Researcher: Which surface of the target, an archaeal HicB-like antitoxin, does this antibody Fv cover?

Target: MGKPKHYLDIVIVKEKLSTGRPVFVAHCTSLGITSQGSTVEDATKNIKEAIDLYLEECPEKVEEVTSESPPTFSFVEV

Starting design: VH: QVQLVESGPEMRKPGESLKISCKTSGYNFNRYWIAWVRQLPGKGLQWMGIIYPGRGEKRYHPSVQGHVTMSTDSSLTTAYLQWSSLKASDTGIYYCARDGLFLISPDEGDSWGQGTLVTVSS VL: DIQLTQSPDSLAVSLGERATINCKSSQSIISKKLGKSALAWYQHKSGQPPKLLFFWASIRASGVSDRFSGSGSGTDFTLTIDNLQAEDVALYYCQHFRVFEKNFGQGTKLEIK

Predicted starting complex, target first:
């Protein structure tokens, strides 16, 4: 355990293309980054890569937008 | 369904102002950037910039910085591109697109507007 | 900023043959952390918005035919279209996404010979 780990939350939602085909969209609201994939796994991989690219160019954002422990998510029905 | 619908064709003279629009629907407007991409005669596609409605953050390509203004209205889920003083060299087709910051829409064109033709001539 | 130069500006290829389009970046567009080149390819047909073909130089976008392939790294990139079909007539653009100023190449016009 040398350096603390940094976590960013993402939200993955399902959308439909105009063709009716499903697509999974991953959002990182903290950085304003969005990526897509044909599966949840692909969307997650794609947004992780986009996040890594962003933080390479803007490393100061790591301390600004991340947390040192994974966030907890919850849902409410309305 | 995701839809971006741009305003109709515009004809103007140099020095005139213009504001074109990109009305969006079918997704959370505040969670995506909107990119503007133009096609100039004989020059192909040019990335102009992106705007994030959620926080109002903007980034312009240096070649259009100070010449155009991007804005949004979240209540209307609409993005705008605006000139205070058009030049003849602004003639072209202007596309809006949903943008995840680095990749302009990866789907089959669903996340692009149809393009707005802007003609600027004496 | 980072400039992209495509070659050729136009080419004509017979149906069923291979088309090759090159893109050269004025500087390396590799992400040091990912070891991947931040390059995308777009297809632009008249009367339609642009369509993404590849990102990270070689990763095929959803709905893109396996006749298309993307390759290259660093500064030199290639889009290859095998078994050319009439529907492939279009303008083709590379674009980098290494930094915020995401310049396109000048475009390559592909026609049937």

Modeller: It covers a helix and the neighbouring strands and loops. The light chain (LC) lies mostly along the helix, around target Glu49 to Glu57, while the heavy chain (HC) reaches across target His27 to Thr34. Numbering is sequential along each chain. Every structure and binding effect here is a computer prediction rather than a measurement.

Researcher: Is HC Y32K + LC K33Q a stronger or weaker binder than the starting design?

Modeller: A far weaker one, as predicted. HC Tyr32 in CDR-H1 rests against target Val25, His27 and Thr34, and LC Lys33 in CDR-L1 forms a salt bridge with target Asp52. The variant has no reliable docked position, so the damage cannot be traced to either mutation.

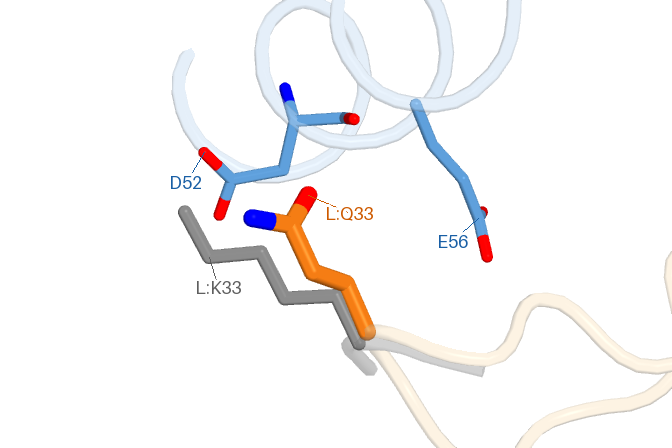
LC K33Q beside target Asp52 and Glu56, with the old side chain gray, the new one orange and the target's residues blue. Here and below, any dashes link polar atoms that lie close in one sampled model; the text follows the consensus of the predictions, so the two can differ.

Researcher: Does LC R98P improve or worsen binding?

Modeller: It is predicted to improve it, and becomes the parent sequence, the best so far. In CDR-L3, Arg98 contacts target Leu53 and pairs with Glu56 and Glu57, whereas proline only grazes Glu57. Those losses don't explain a gain. Proline restricts the backbone and may favor a better fit, since HC Phe102 now reaches target Ala50 and HC Asp107 bonds to target Gln36.

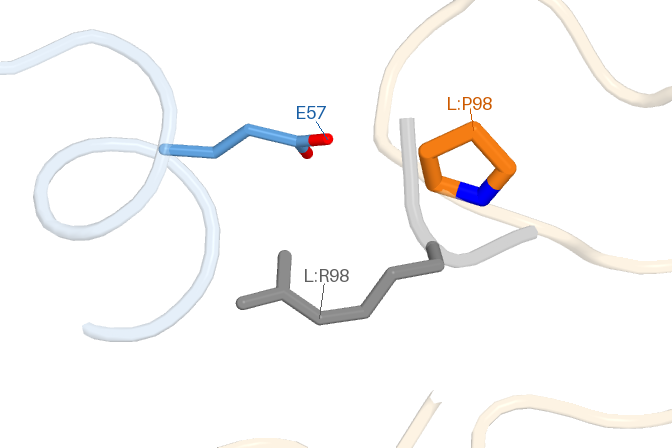
LC R98P near target Glu57, with the old binder laid onto the new pose.

Researcher: Suppose someone swaps in HC Y52T + LC L34E + LC V99Q. Is that an upgrade?

Modeller: No, a large predicted downgrade, with a shifted pose. Threonine loses the hold of HC Tyr52, in CDR-H2, on target Thr29 and Gly32. LC Leu34 lies against target Glu49 and Leu53; glutamate there pairs with Lys48 but sits near acidic Glu49 and Asp52, which probably repel it. LC Gln99 keeps target Tyr54 but loses Glu57.

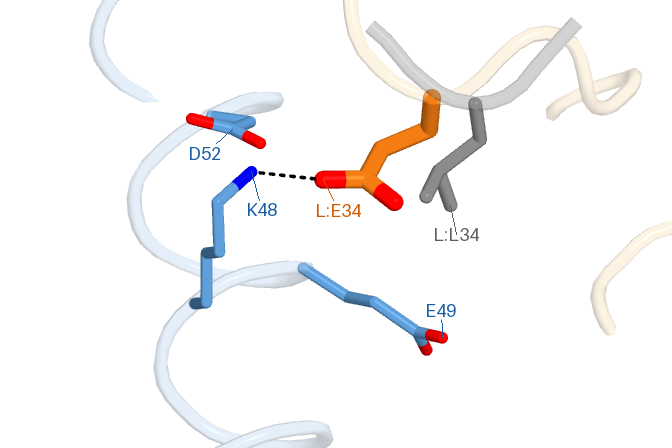
LC L34E among target Lys48, Glu49 and Asp52, with the old binder laid onto the new pose.

Researcher: Would you call HC W33L + HC R55T + HC I104R stronger or weaker than the parent sequence?

Modeller: Weaker, in the prediction. HC Trp33 and Arg55 hydrogen-bond to the target backbone at Leu31 and Ser30, and neither replacement does. HC Ile104 in CDR-H3 nestles against target Asn46, Glu49 and Ala50, while arginine only brushes Gln36 and Asn46. The pose moves, and any of these losses could contribute.

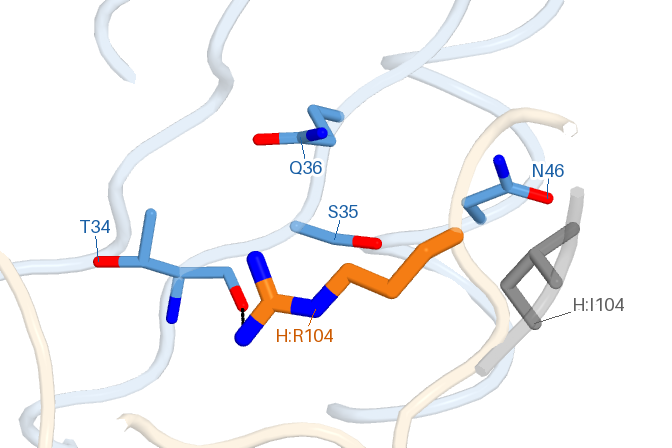
HC I104R near target Thr34, Ser35, Gln36 and Asn46, with the old binder laid onto the new pose.

Researcher: Does HC R59Y + LC S31Y help or hurt?

Modeller: It hurts predicted binding. Removing HC Arg59 takes a positive charge away from target Lys61, and LC Tyr31 reaches target Leu53, Glu56 and Glu57, where serine made little contact. Both look helpful, so the explanation may lie elsewhere: LC Lys33 leaves target Asp52, and HC Asp107 loses its bond to target Gln36.

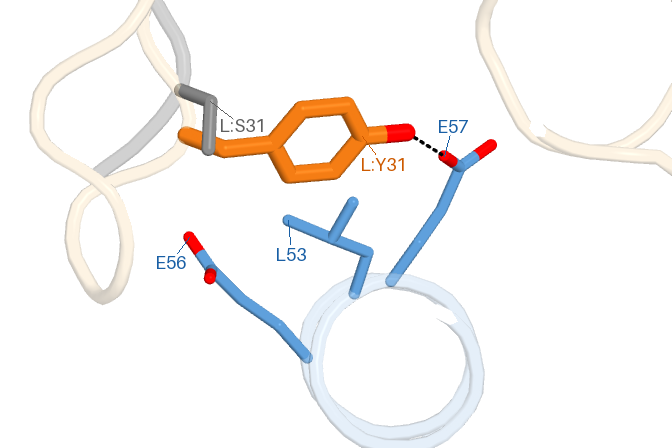
LC S31Y beside target Leu53, Glu56 and Glu57.

Researcher: Would HC D99E + HC G100D + HC I104E be an upgrade?

Modeller: No, a predicted downgrade. All three are in CDR-H3. Gly100 forms a backbone-to-backbone hydrogen bond with target Thr34, which aspartate loses. Glu104 gives up isoleucine's snug fit on the helix, and Glu99 loses a faint contact with target Gly32. Extra negative charge may also be unwelcome near an acidic helix.

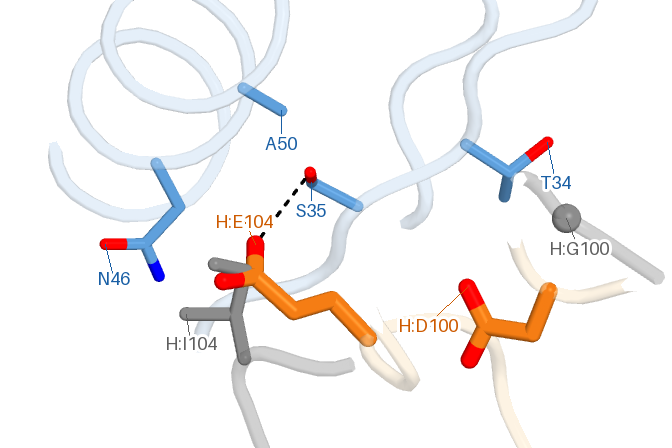
HC I104E and HC G100D near target Thr34, Ser35, Asn46 and Ala50, with the old binder laid onto the new pose.

Researcher: Is HC F102V + LC A38R a stronger binder or a weaker one?

Modeller: A stronger one by prediction, and the new parent sequence. The smaller HC Val102 keeps target Ala50 and Leu53 but releases Tyr54. LC Ala38 in CDR-L1 has no lasting contact, whereas arginine forms salt bridges with target Glu56 and Glu57 and bonds to the Leu53 backbone. That charge match is a plausible reason, though neither mutation appears alone.

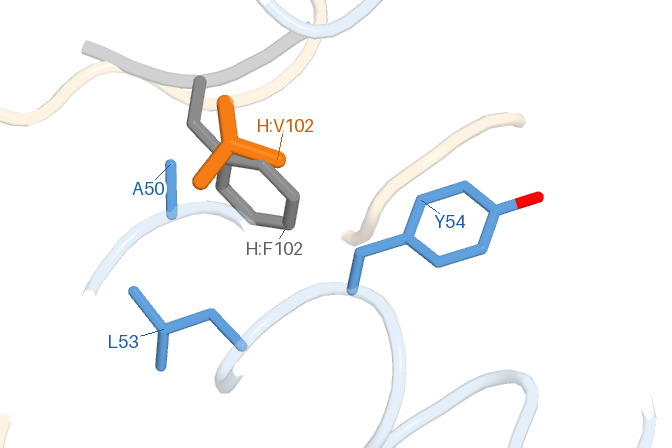
HC F102V against target Ala50, Leu53 and Tyr54.

Researcher: Does HC D99E + HC L101M + LC R38H improve or worsen things?

Modeller: It worsens the computed binding. HC Leu101 sits against hydrophobic target Ile33 and Tyr54, while the more flexible methionine only skims Gly32 and Ile33. The shorter, mostly uncharged LC His38 loses all of arginine's contacts. HC Glu99, like the aspartate, hardly meets target Gly32.

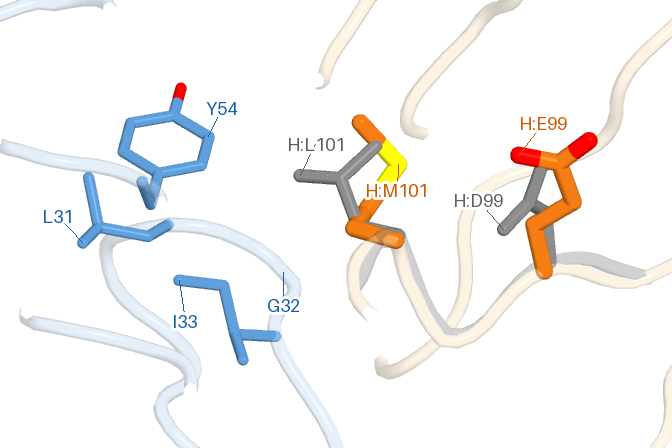
HC L101M and HC D99E near target Leu31, Gly32, Ile33 and Tyr54.

Researcher: What about HC V102M + LC S31N + LC R38H? Is that an upgrade?

Modeller: More of a wash in the prediction, so the parent sequence stays. HC Met102 covers target Ala50 and Leu53 as valine does, and LC Asn31 preserves serine's hydrogen bond to target Glu56. LC His38 again loses the salt bridges. Arginine is therefore dispensable in this combination, which casts suspicion on the HC mutations in the previous variant.

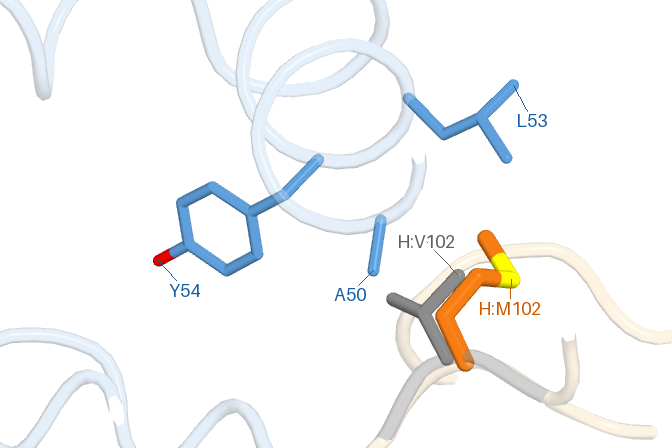
HC V102M beside target Ala50, Leu53 and Tyr54.

Researcher: Is HC R31T + HC Y32N stronger or weaker?

Modeller: Neither; it is expected to bind equivalently and is not kept. HC Thr31 replaces arginine's packing on target His27 with a hydrogen bond and adds contact with Thr29. HC Asn32 keeps little of tyrosine's contact with target His27 and Thr34. Gains and losses may cancel, helped by new backbone bonds from the start of the HC.

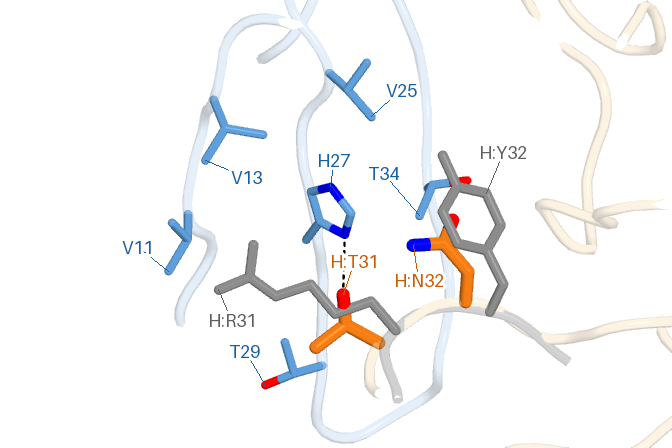
HC R31T and HC Y32N near target Val25, His27, Thr29 and Thr34.

Researcher: Does HC Y32N + HC I104V + LC L34V improve or worsen binding?

Modeller: It is predicted to worsen it. Each side chain shrinks. HC Asn32 again loosens from target His27 and Thr34, and LC Val34 keeps target Leu53 but no longer reaches Glu49. HC Val104 retains isoleucine's partners with one carbon fewer. Thinner packing overall is a reasonable guess.

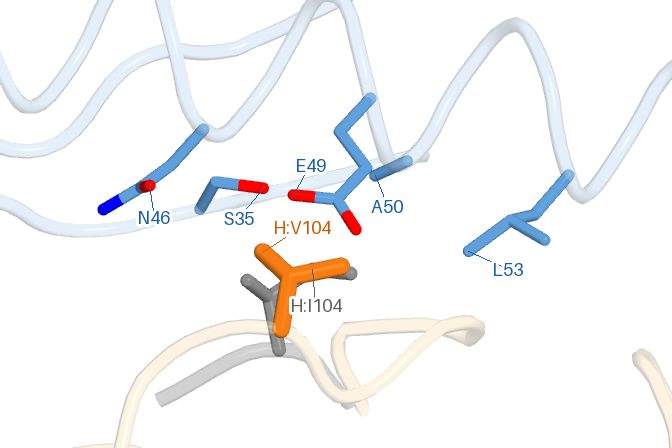
HC I104V against target Asn46, Glu49 and Ala50.

Researcher: Suppose we take HC Y52W + LC W56Y + LC P98S. An upgrade?

Modeller: No, a modelled downgrade. HC Trp52 spreads over target Thr29 to Gly32 but lacks tyrosine's hydrogen bond to the Thr29 backbone. LC Tyr56 in CDR-L2 still covers target Leu53, and LC Ser98 gains a bond to target Glu57. The lost hydrogen bond or the loss of proline's rigidity might be responsible.

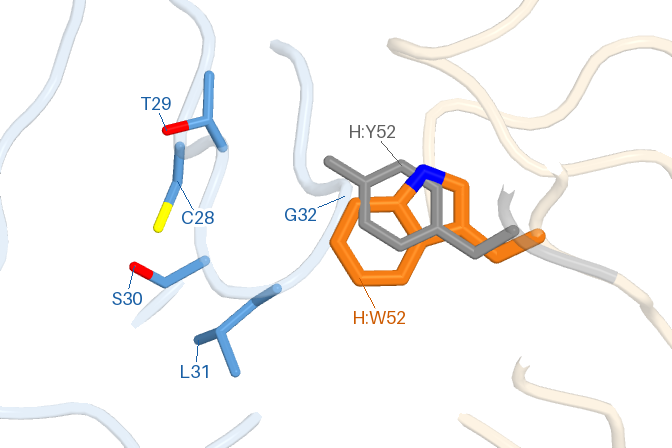
HC Y52W beside target Thr29, Ser30, Leu31 and Gly32.

Researcher: Which describes HC R31F + HC S105T + LC L34K, stronger or weaker?

Modeller: Stronger, as computed, so it becomes the parent sequence. The HC Phe31 ring lies against target Thr29 as well as His27. LC Lys34 keeps leucine's contact with target Leu53 and adds a salt bridge to Glu49, suiting a spot both greasy and acidic. HC Thr105, like serine, only brushes target Gln36 and Asn46. The first two contact changes look useful, but the credit cannot be divided.

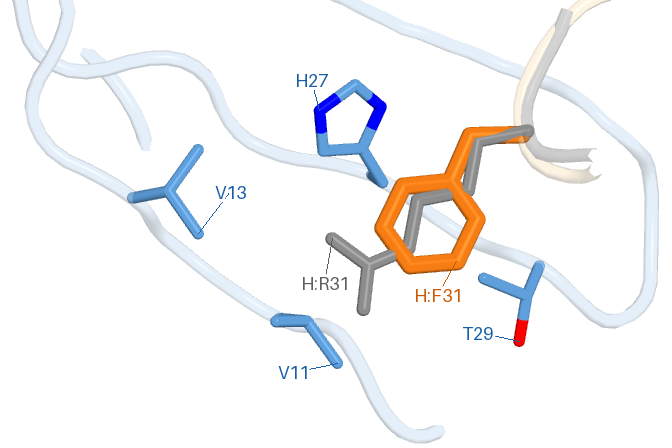
HC R31F near target His27 and Thr29.

Researcher: Can you tell me whether LC S58D improves or worsens binding to the target?

Modeller: Neither; the prediction looks neutral, and serine stays. This CDR-L2 position has no persistent contact with the target with either side chain, so the new charge probably has little to act on.

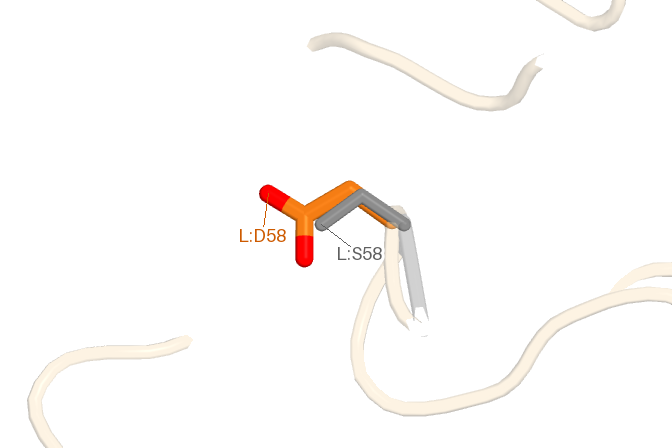
LC S58D, with no target residue close enough to be drawn.

Researcher: Would swapping in HC D107Y + LC F100Y be an upgrade?

Modeller: No, a predicted wash, and it is not carried forward. HC Asp107 contacts target Leu17 and pairs with Arg21; tyrosine gives up both and merely grazes Gln36. LC Tyr100 in CDR-L3 keeps phenylalanine's packing on target Tyr54 and adds a hydrogen bond, perhaps offsetting that loss.

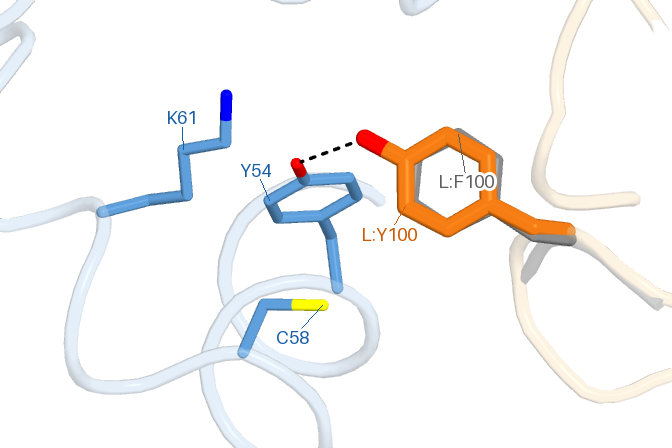
LC F100Y near target Tyr54, Cys58 and Lys61.

Researcher: Is HC L101P + HC V102D + HC D107L stronger or weaker than the parent sequence?

Modeller: Far weaker, by prediction. HC Pro101 abandons target Ile33 and Tyr54, and HC Asp102 leaves target Leu53, putting a charge where a hydrophobic side chain sat. Both now make backbone bonds with target Thr34 in a shifted pose, while HC Leu107 loses contact. Disruption of the hydrophobic centre of CDR-H3 is the likeliest cause.

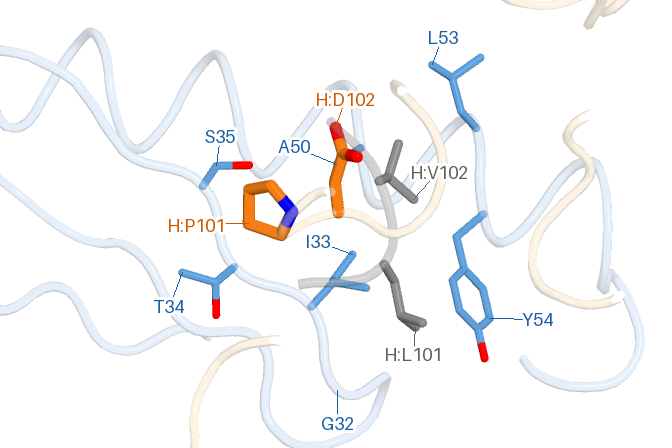
HC V102D and HC L101P near target Ile33, Thr34, Ala50, Leu53 and Tyr54.

Researcher: Does HC G54L + HC G100Y + HC D107E improve or worsen binding?

Modeller: Neither; it is modelled as neutral and is not kept. HC Leu54 gains contact with target Thr29. HC Tyr100 trades glycine's backbone bond for packing on target Thr34 and Ser35 and a hydrogen bond to Gln36. HC Glu107 loses target Leu17 and Arg21 despite keeping the charge. These exchanges may balance.

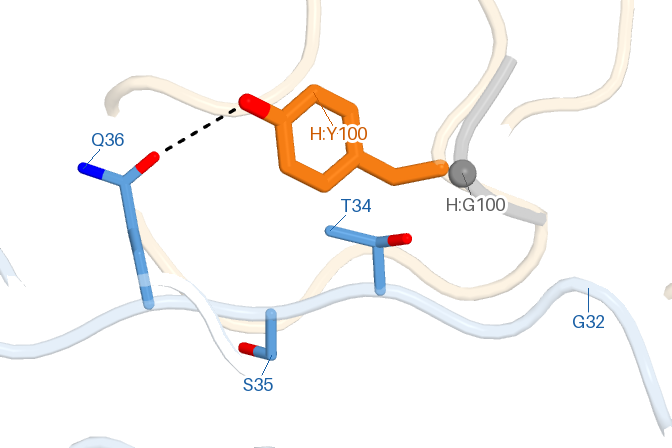
HC G100Y beside target Thr34, Ser35 and Gln36.

Researcher: Which design is best overall?

Modeller: The one carrying HC R31F + HC F102V + HC S105T + LC L34K + LC A38R + LC R98P. It is predicted to bind far better than the starting design, with a confidently modelled interface.

Final design: VH: QVQLVESGPEMRKPGESLKISCKTSGYNFNFYWIAWVRQLPGKGLQWMGIIYPGRGEKRYHPSVQGHVTMSTDSSLTTAYLQWSSLKASDTGIYYCARDGLVLITPDEGDSWGQGTLVTVSS VL: DIQLTQSPDSLAVSLGERATINCKSSQSIISKKKGKSRLAWYQHKSGQPPKLLFFWASIRASGVSDRFSGSGSGTDFTLTIDNLQAEDVALYYCQHFPVFEKNFGQGTKLEIK

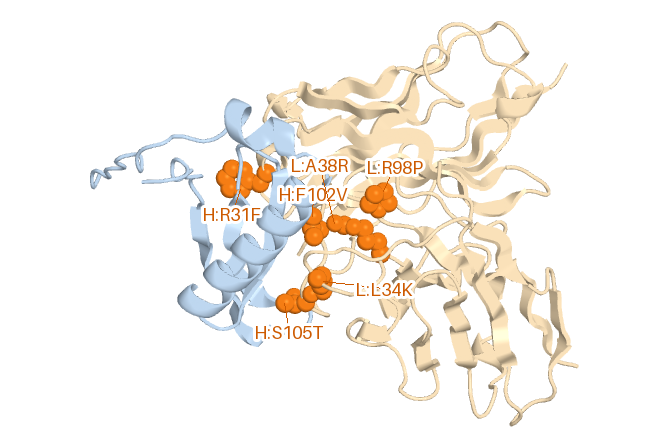
The whole final complex, with the target pale blue, the binder pale orange and side chains that differ from the start as orange spheres.

Researcher: So what does this target want from a binder?

Modeller: The predictions favor hydrophobic side chains at HC 101, 102 and 104, covering target Ile33, Ala50, Leu53 and Tyr54. Leucine and isoleucine are the preferred choices at 101 and 104, while 102 accepts valine or methionine. They also favor aromatics at HC 31, 32, 33 and 52 along target His27 to Thr34, with Trp33 and Tyr52 bonding to the target backbone, although a polar pair at 31 and 32 is tolerated.

On the helix, they favor long, positive side chains at LC 34 and 38 facing target Glu49, Glu56 and Glu57, with aromatics at LC 56 and 100 on target Leu53 and Tyr54. More salt bridges are not automatically better: proline outdoes arginine at LC 98, and both LC Arg38 and HC Asp107 can be replaced in some combinations without predicted cost.

Most mutations come in groups, so individual preferences remain inferences. With that caution, the predictions argue against an acid at LC 34, charges at HC 102 or 104, proline at HC 101, and small replacements for HC Trp33 or Tyr52.